Editing a minibinder against a four helix bundle protein

The target was a four helix bundle protein from a Saprospiraceae bacterium, or possibly one domain of that protein.

Target sequence: MTLESVNENPVLRHTFEFALLVDAYTAHLYELRRYDLARQLFRSGTSIGANVFEAQHPESRQDFVHKMKIAAKEAAETNFWLLICQHRPGYPPCDHLIAKLDEINRLLSAIISSSKKAKPD

Starting binder sequence: NKLKKLLRLLIKELKEIKKNGEKISNSVQKLLVKVFMMYFKARQDFFDGDDGDDEDAVADLKEIRKLFKELLKALAAATGDDTYAKALSYYDDQ

Structure prediction before any mutation:
Amino acid sequence: MTLESVNENPVLRHTFEFALLVDAYTAHLYELRRYDLARQLFRSGTSIGANVFEAQHPESRQDFVHKMKIAAKEAAETNFWLLICQHRPGYPPCDHLIAKLDEINRLLSAIISSSKKAKPD
Amino acid sequence: NKLKKLLRLLIKELKEIKKNGEKISNSVQKLLVKVFMMYFKARQDFFDGDDGDDEDAVADLKEIRKLFKELLKALAAATGDDTYAKALSYYDDQ
């Protein structure tokens, strides 16, 4: 997988970019000694892209949809951690992460919806 | 240790690519993606290991993060892609 192929696929590109933003943000949380929040946010935030990247080699359409649903579940958890960060005084701003995550959620929702067309044929 | 060597190699390669006005080859692009994954894994392993009290582990992670930021800077310069420069700017927000 080349950087060029990642950049050409919106869900790959956005989830990869998000991982970079999460890395920077959780480094700041670590400096503020918020170790547990940094750990949980890093895990869930980078797991979104990990599942999307893993889904590029699916065993079946069902397997692809499953991996995308896991990515969506990780995105929901990440949104919860960012909401906590947003409402805590003295925490670094995270609006840019929330905005990127909203874009990722729209992409995942569209992918899952279009892949689950079991009824109309 | 292997991650640090690869980070230094890629930083050097990207600076040469920029200096020569070249494009990043497919083999270098694949190595970049692999090294990004190794970096995220190393960060996750640090968090999972609960190594906050280990001075050597903390220093090692700081060195890896410094090299990763240098990699992002070199990559931004070599590609002209705003993605890497924008990410780098968020590392410098205190």

Every structure and binding effect described here was a computational prediction, not a measurement.

1. The first mutant carried Arg43Ile in the binder's second helix and Thr83Arg in its fourth. Arg43 had formed a salt bridge with the target's Asp23, hydrogen-bonded to Thr26 and rested on Phe42, while Thr83 had hydrogen-bonded to the target's Glu17. Swapping in the pair left a stronger predicted binder, which became the best design so far. Ile43 kept only Phe42, but the binder's Arg65 took over the salt bridge to Asp23. Arg83 paired with the target's Glu17 and hydrogen-bonded to Asn7, despite the like charge of Arg13 nearby. Either edit could have supplied the gain.

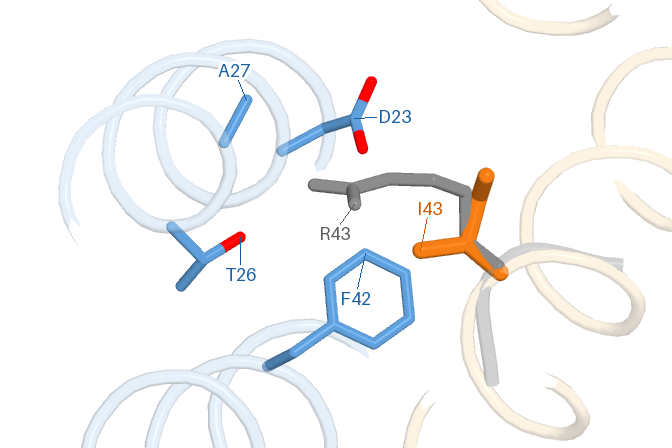
Arg43Ile near the target's Asp23, Thr26 and Phe42, with the old side chain gray, the new one orange and target residues blue. Each close-up shows one of several predicted models, with close polar atoms joined by dashes; the text goes by what most predictions agree on, which may be fewer bonds.

2. Next came Gln29Tyr and Phe47Ala, at separate ends of the second helix. Gln29 had hydrogen-bonded to the backbone of the target's Leu3 and Glu4, and Phe47 had nestled among its Tyr30, Ala38, Arg39 and Phe42. With these edits, the modelled binder held the target far less firmly. Tyr29 stayed in contact but lost the hydrogen bonds, and Ala47 reached only Arg39. Both losses were plausible causes.

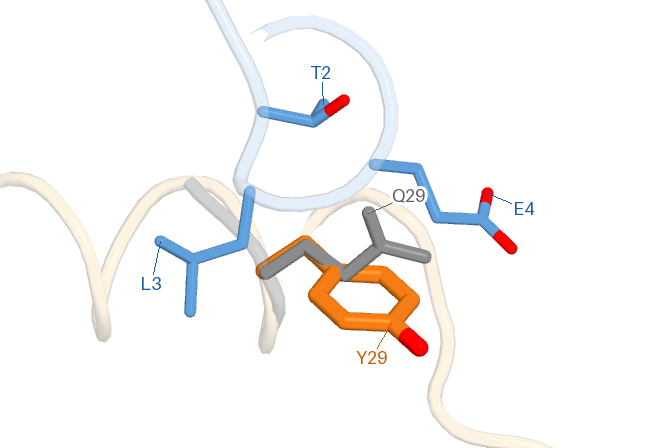
Gln29Tyr beside the target's Thr2, Leu3 and Glu4.

3. Gln44Glu and Asp48Gln moved a negative charge one turn along that helix. Gln44 had lain against the target's Phe42 and Arg43, bonding to the latter's backbone, while Asp48 had grazed its Arg39. What this did to predicted binding was leave it about as it was. Glu44 kept only Phe42, and Gln48 settled against Arg39. Placing an acid near the target's arginines had produced no salt bridge.

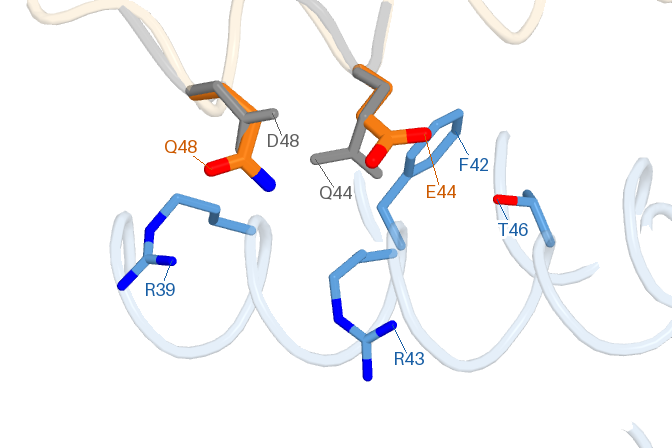
Gln44Glu and Asp48Gln near the target's Arg39, Phe42 and Arg43.

4. Ile43Leu and Phe47Tyr altered two residues that shared the target's Phe42, with Phe47 also touching Tyr30, Ala38 and Arg39. Swapping them in left a binder predicted to be about equally good. Leu43 still met Phe42, and Tyr47 traded Ala38 for a hydrogen bond to the target's Thr26. Similar hydrophobic bulk probably did a similar job.

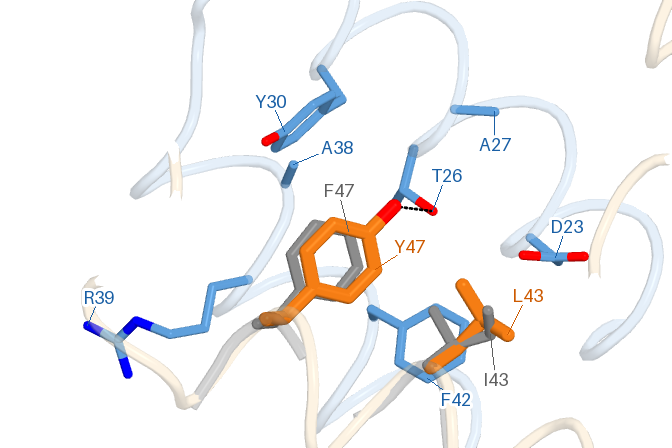
Phe47Tyr and Ile43Leu near the target's Thr26, Tyr30, Ala38, Arg39 and Phe42.

5. Arg83Ile and Tyr91His both fell in the fourth helix. Arg83 had bonded to the target's Asn7 and Glu17, close to Arg13; Tyr91 had bonded to its Asp23 and the Leu20 backbone and touched Ala24. With these edits, the binder was predicted to hold the target more firmly, and it became the best design so far. Ile83 lay against the target's Arg13, Phe16 and Glu17, and His91 kept Asp23 and Ala24. The binder's Asp81 also gained a salt bridge to Arg13. Covering Phe16 and removing a charge repulsion may have helped, though His91's share was unknown.

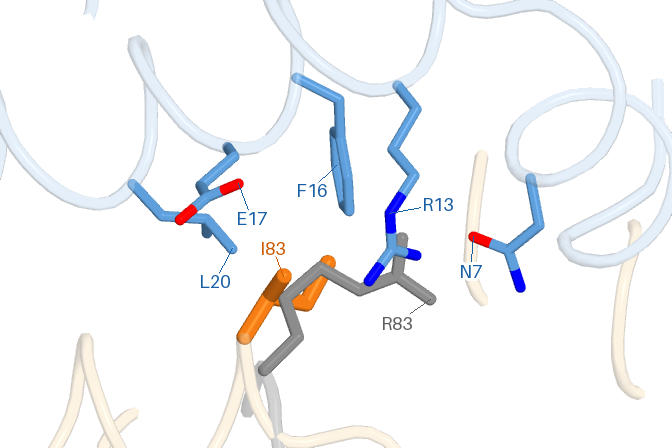
Arg83Ile among the target's Asn7, Arg13, Phe16 and Glu17.

6. Val33Ser and Ile83Lys made two hydrophobic positions polar. Val33, in the second helix, had covered the target's Thr2 and Leu3, and Ile83 had touched its Arg13, Phe16 and Glu17. The effect on computed binding was to weaken it greatly. Ser33 bonded to the backbone of the target's Met1 instead, Lys83 bonded to Asn7 but left Phe16, and the binder's Asp81 lost its salt bridge. The new hydrogen bonds apparently could not repay those losses.

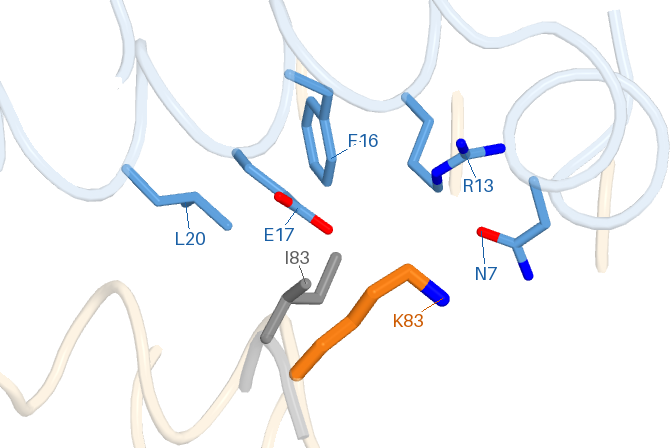
Ile83Lys near the target's Asn7, Arg13, Phe16 and Glu17.

7. Ile83His came with Gln94Glu, at the binder's last residue. Ile83 had spanned the target's Arg13, Phe16 and Glu17, and Gln94 had leaned on its His28. Swapping these in left a much weaker predicted binder. His83 touched only Glu17, Glu94 found no lasting partner, and the binder's Leu32 slipped off the target's Leu3. Poorer packing at position 83 was a likely contributor, but the added charge could also have mattered.

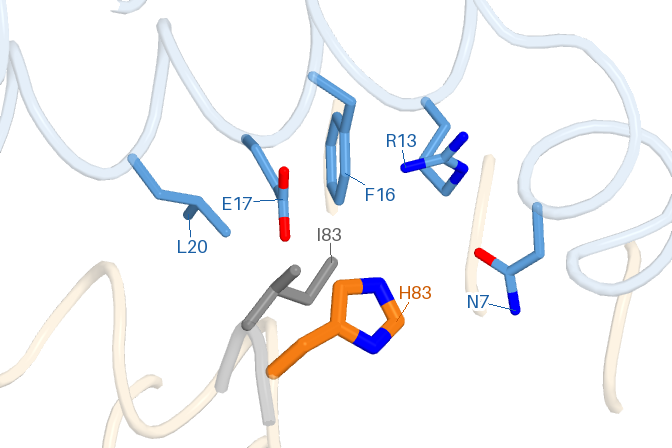
Ile83His near the target's Arg13, Phe16 and Glu17.

8. Ile43Val shortened a side chain resting on the target's Phe42, and Gln94Trp enlarged the one on its His28. With both, the modelled binder held the target about as firmly. Val43 still reached Phe42, and Trp94 spread onto the target's Pro92 and Pro93. Extra contact from a potentially mobile chain end may have been worth little.

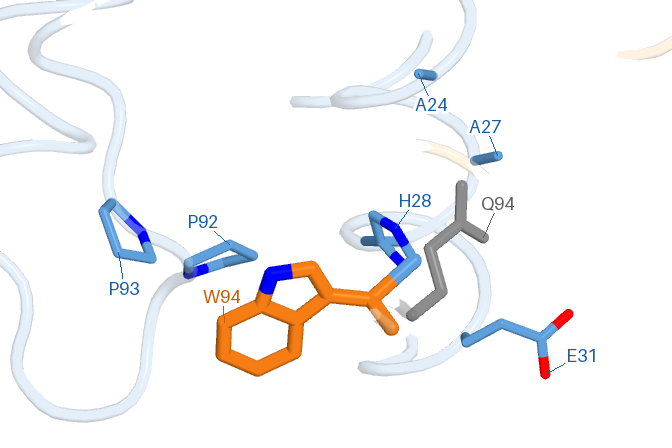
Gln94Trp beside the target's His28, Pro92 and Pro93.

9. Asp48Glu accompanied Arg65Gln in the third helix. Asp48 had just brushed the target's Arg39, while Arg65 had paired with its Asp23 and touched Ala27. What these edits did to predicted binding was very little. Glu48 only skimmed the target's Arg39 and Arg43, and Gln65 gave up the salt bridge. That bridge seemed dispensable, perhaps because the binder's Tyr39 and His91 also bonded to Asp23.

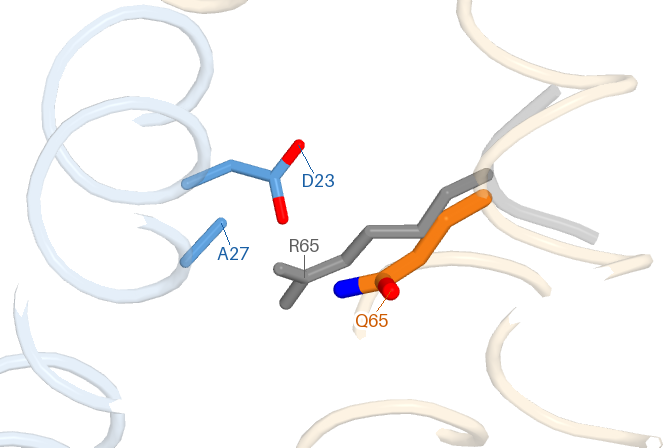
Arg65Gln near the target's Asp23 and Ala27.

10. Gly52Phe and Gln94Tyr put rings at two loop positions. Gly52 had scarcely met the target's Tyr30, and Gln94 had touched its His28. Swapping them in left a roughly equal binder in the predictions. Phe52 lay on the target's Tyr30 and Tyr35, while Tyr94 reached Ala24, Tyr25, His28, Pro92 and Pro93 and hydrogen-bonded to His96. The contacts did not explain why so much new packing brought no gain.

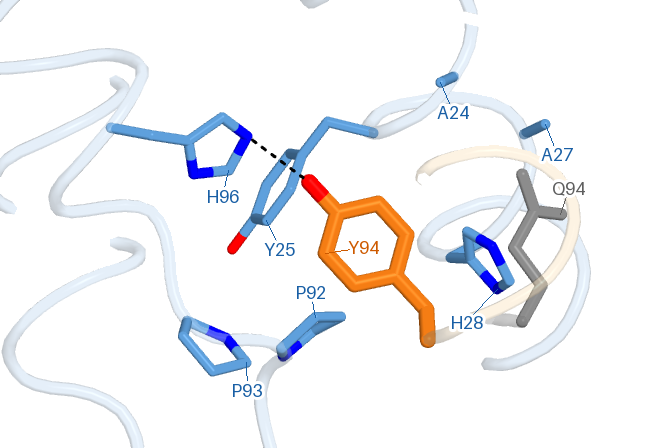
Gln94Tyr among the target's Tyr25, His28, Pro92, Pro93 and His96.

11. Val33Asn was paired with Leu72Phe in the third helix. Val33 had sat on the target's Thr2 and Leu3, whereas Leu72 had hardly reached its Leu20. With these edits, the predicted hold on the target was far looser. Phe72 did meet Leu20, but Asn33 shifted to the target's Met1, and the binder's Gln29 lost its bond to the Leu3 backbone. As with serine, a polar residue at 33 seemed a poor cover for Leu3, although the bulkier Phe72 could have shared the blame.

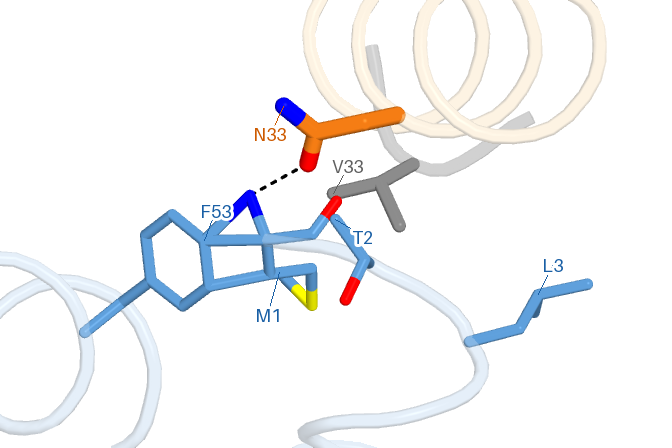
Val33Asn beside the target's Met1, Thr2 and Leu3.

12. Phe46Tyr, in the second helix, came with Asp82Asn in the fourth. Phe46 had lain against the target's Tyr30, and Asp82 had been at the fringe of its Arg13. Together they left computed binding essentially as it was. Tyr46 added a hydrogen bond to Tyr30, Asn82 remained marginal, and the binder's Arg65 lost its salt bridge. The retained ring packing probably mattered more than the hydroxyl.

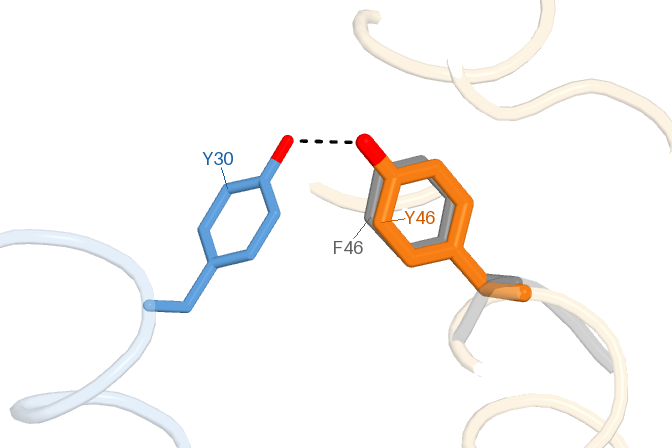
Phe46Tyr beside the target's Tyr30.

13. Gln44Met and Arg65Lys followed. Gln44 had contacted the target's Phe42 and Arg43, and Arg65 its Asp23 and Ala27. Swapping these in gave a binder of about the same predicted strength. Met44 lost the backbone hydrogen bond but added the target's Arg39, and Lys65 preserved the salt bridge. Long, flexible side chains appeared largely interchangeable at both places.

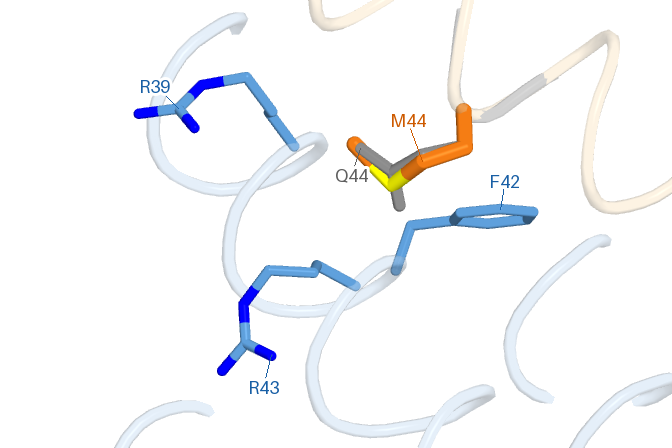
Gln44Met near the target's Arg39, Phe42 and Arg43.

14. Ile83Met and Gln94Leu replaced the residue on the target's Arg13, Phe16 and Glu17 and the one on its His28. With them, the binder was expected to hold on about as firmly. Met83 kept those partners and added the target's Leu20, though the binder's Tyr84 lost Phe16 and Leu20. Leu94 reached the target's Tyr25, His28 and Pro92. Methionine's tolerance fitted the idea that position 83 favored a hydrophobic chain touching Phe16.

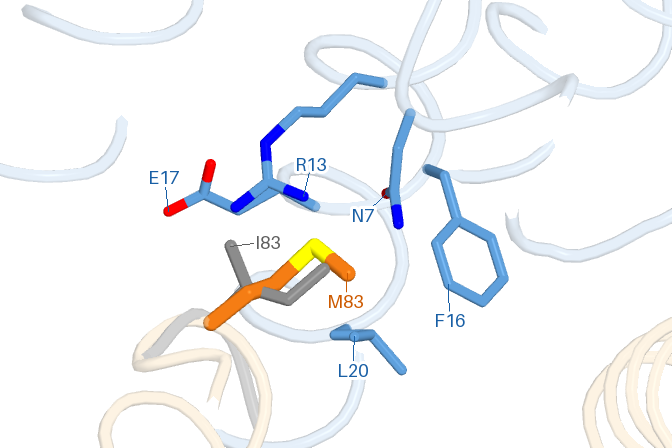
Ile83Met among the target's Arg13, Phe16, Glu17 and Leu20.

15. Tyr39Asn and Gln44Trp both lay in the second helix. Tyr39 had packed against and hydrogen-bonded to the target's Asp23, and Gln44 had touched its Phe42 and Arg43. What the pair did to modelled binding was weaken it. Asn39 was barely within reach of Asp23, while Trp44 kept its neighbors and bonded to the target's Thr46. Losing the tyrosine's grip was a likely cause, though tryptophan's bulk could not be excluded.

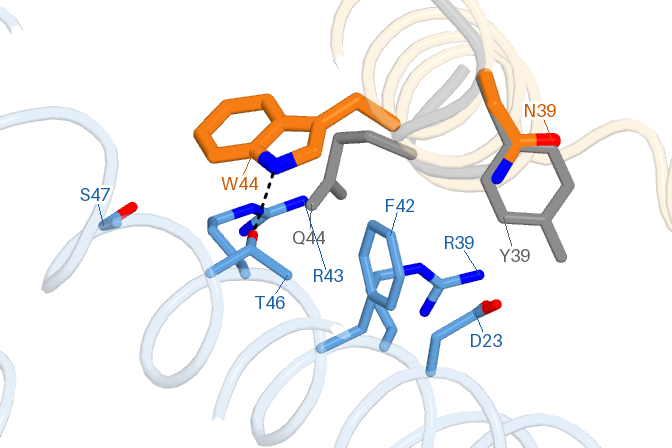
Gln44Trp and Tyr39Asn near the target's Asp23, Phe42, Arg43 and Thr46.

16. Then came Gln29Arg and Phe47Pro. Gln29 had bonded to the backbone of the target's Leu3 and Glu4, and Phe47 had filled the space among its Thr26, Tyr30, Ala38, Arg39 and Phe42. Swapping these in left a far weaker predicted binder. Arg29 gained a salt bridge to Glu4, but Pro47 made no stable contact, and the binder's Phe46 came off Tyr30. Proline probably emptied the pocket and may have distorted the helix, though Arg29's effect was not separable.

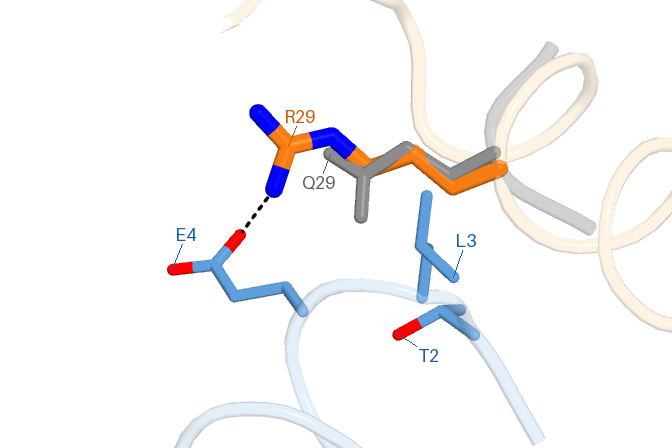
Gln29Arg beside the target's Thr2, Leu3 and Glu4.

17. Gln44Arg and Phe47Leu changed two neighbors of the target's Phe42. Gln44 had also touched the target's Arg43, and Phe47 had occupied the pocket by its Tyr30. With both, the modelled binder held on about as firmly. Arg44 kept its packing despite the like charge, and Leu47 retained the target's Tyr30, Arg39 and Phe42. The pocket apparently needed hydrophobic bulk more than an aromatic ring.

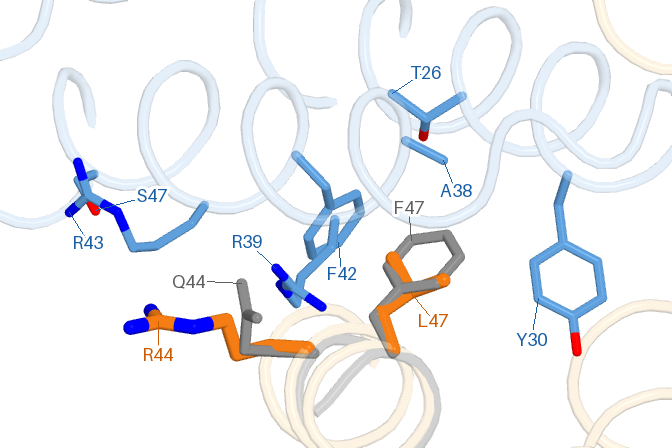
Phe47Leu and Gln44Arg near the target's Tyr30, Arg39, Phe42 and Arg43.

18. Gln29Tyr returned, now with Phe47Glu. Again Gln29 had bonded to the target's backbone at Leu3 and Glu4, and Phe47 had sat between its Tyr30 and Phe42. The effect was to weaken predicted binding severely. Tyr29 lost those bonds, and Glu47 touched only the target's Arg39, without a salt bridge. A charge probably suited this pocket poorly, but every large loss involving position 47 had also replaced Gln29.

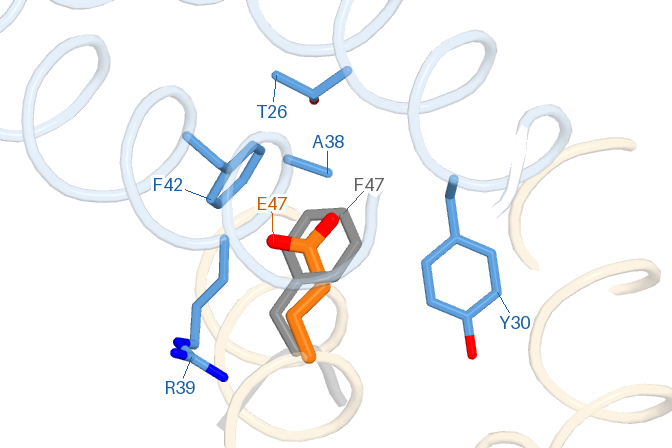
Phe47Glu near the target's Tyr30, Ala38, Arg39 and Phe42.

19. Ile43Phe and Gln44Ser changed adjacent residues. Both had rested on the target's Phe42, and Gln44 had also bonded to its Arg43 backbone. Swapping them in left a weaker predicted binder. Each still touched Phe42, but Ser44 lost the target's Arg43, and the binder's Phe40 moved from Phe42 to Thr46. The new ring may have crowded Phe40, or serine may have been too short.

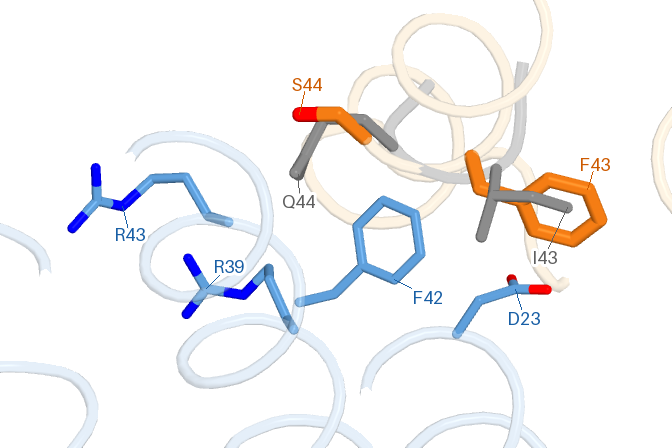
Gln44Ser and Ile43Phe near the target's Phe42 and Arg43.

The best design overall was the fifth mutant, which carried Arg43Ile, Thr83Ile and Tyr91His relative to the start. It was predicted to bind better than the starting design, with a confidently modelled interface.

Final binder sequence: NKLKKLLRLLIKELKEIKKNGEKISNSVQKLLVKVFMMYFKAIQDFFDGDDGDDEDAVADLKEIRKLFKELLKALAAATGDDIYAKALSYHDDQ

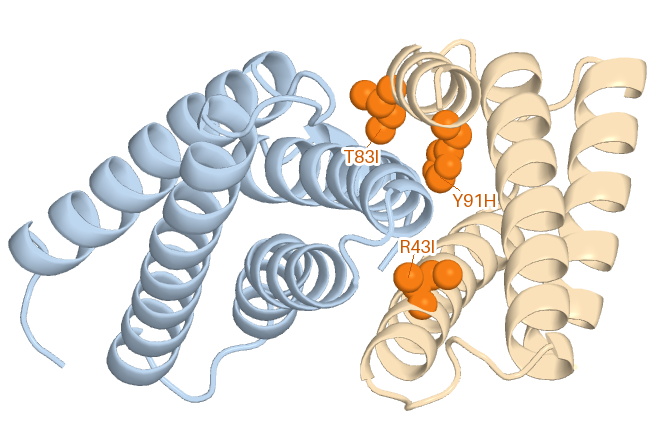
The final complex, with the target pale blue, the binder pale orange and side chains that differ from the start as orange spheres.

So what did this target want? Since edits always came in pairs, each preference was an inference. The predictions favored a hydrophobic face along the binder's second helix: Val33 on the target's Leu3, Phe, Tyr or Leu at 47 between its Tyr30 and Phe42, and Ile, Leu or Val at 43 on Phe42. In the fourth helix they favored Ile or Met at 83, reaching the target's Phe16. The binder's Phe36, Phe40, Phe68, Tyr84 and Ala87, never varied, covered the target's Phe16, Ala19 and Leu20.

Among polar contacts, the predictions favored keeping the binder's Gln29 on the target's Leu3 and Glu4 backbone, and its Tyr39 and His91 on Asp23. Binder positions 48, 52, 65, 82 and 94 tolerated most of the changes tried without a gain, and 44 accepted Glu, Met or Arg. The predictions argued against polar residues at 33, Lys or His at 83, and Ala, Pro or Glu at 47, and more tentatively against Asn at 39, Phe at 43 and Ser or Trp at 44.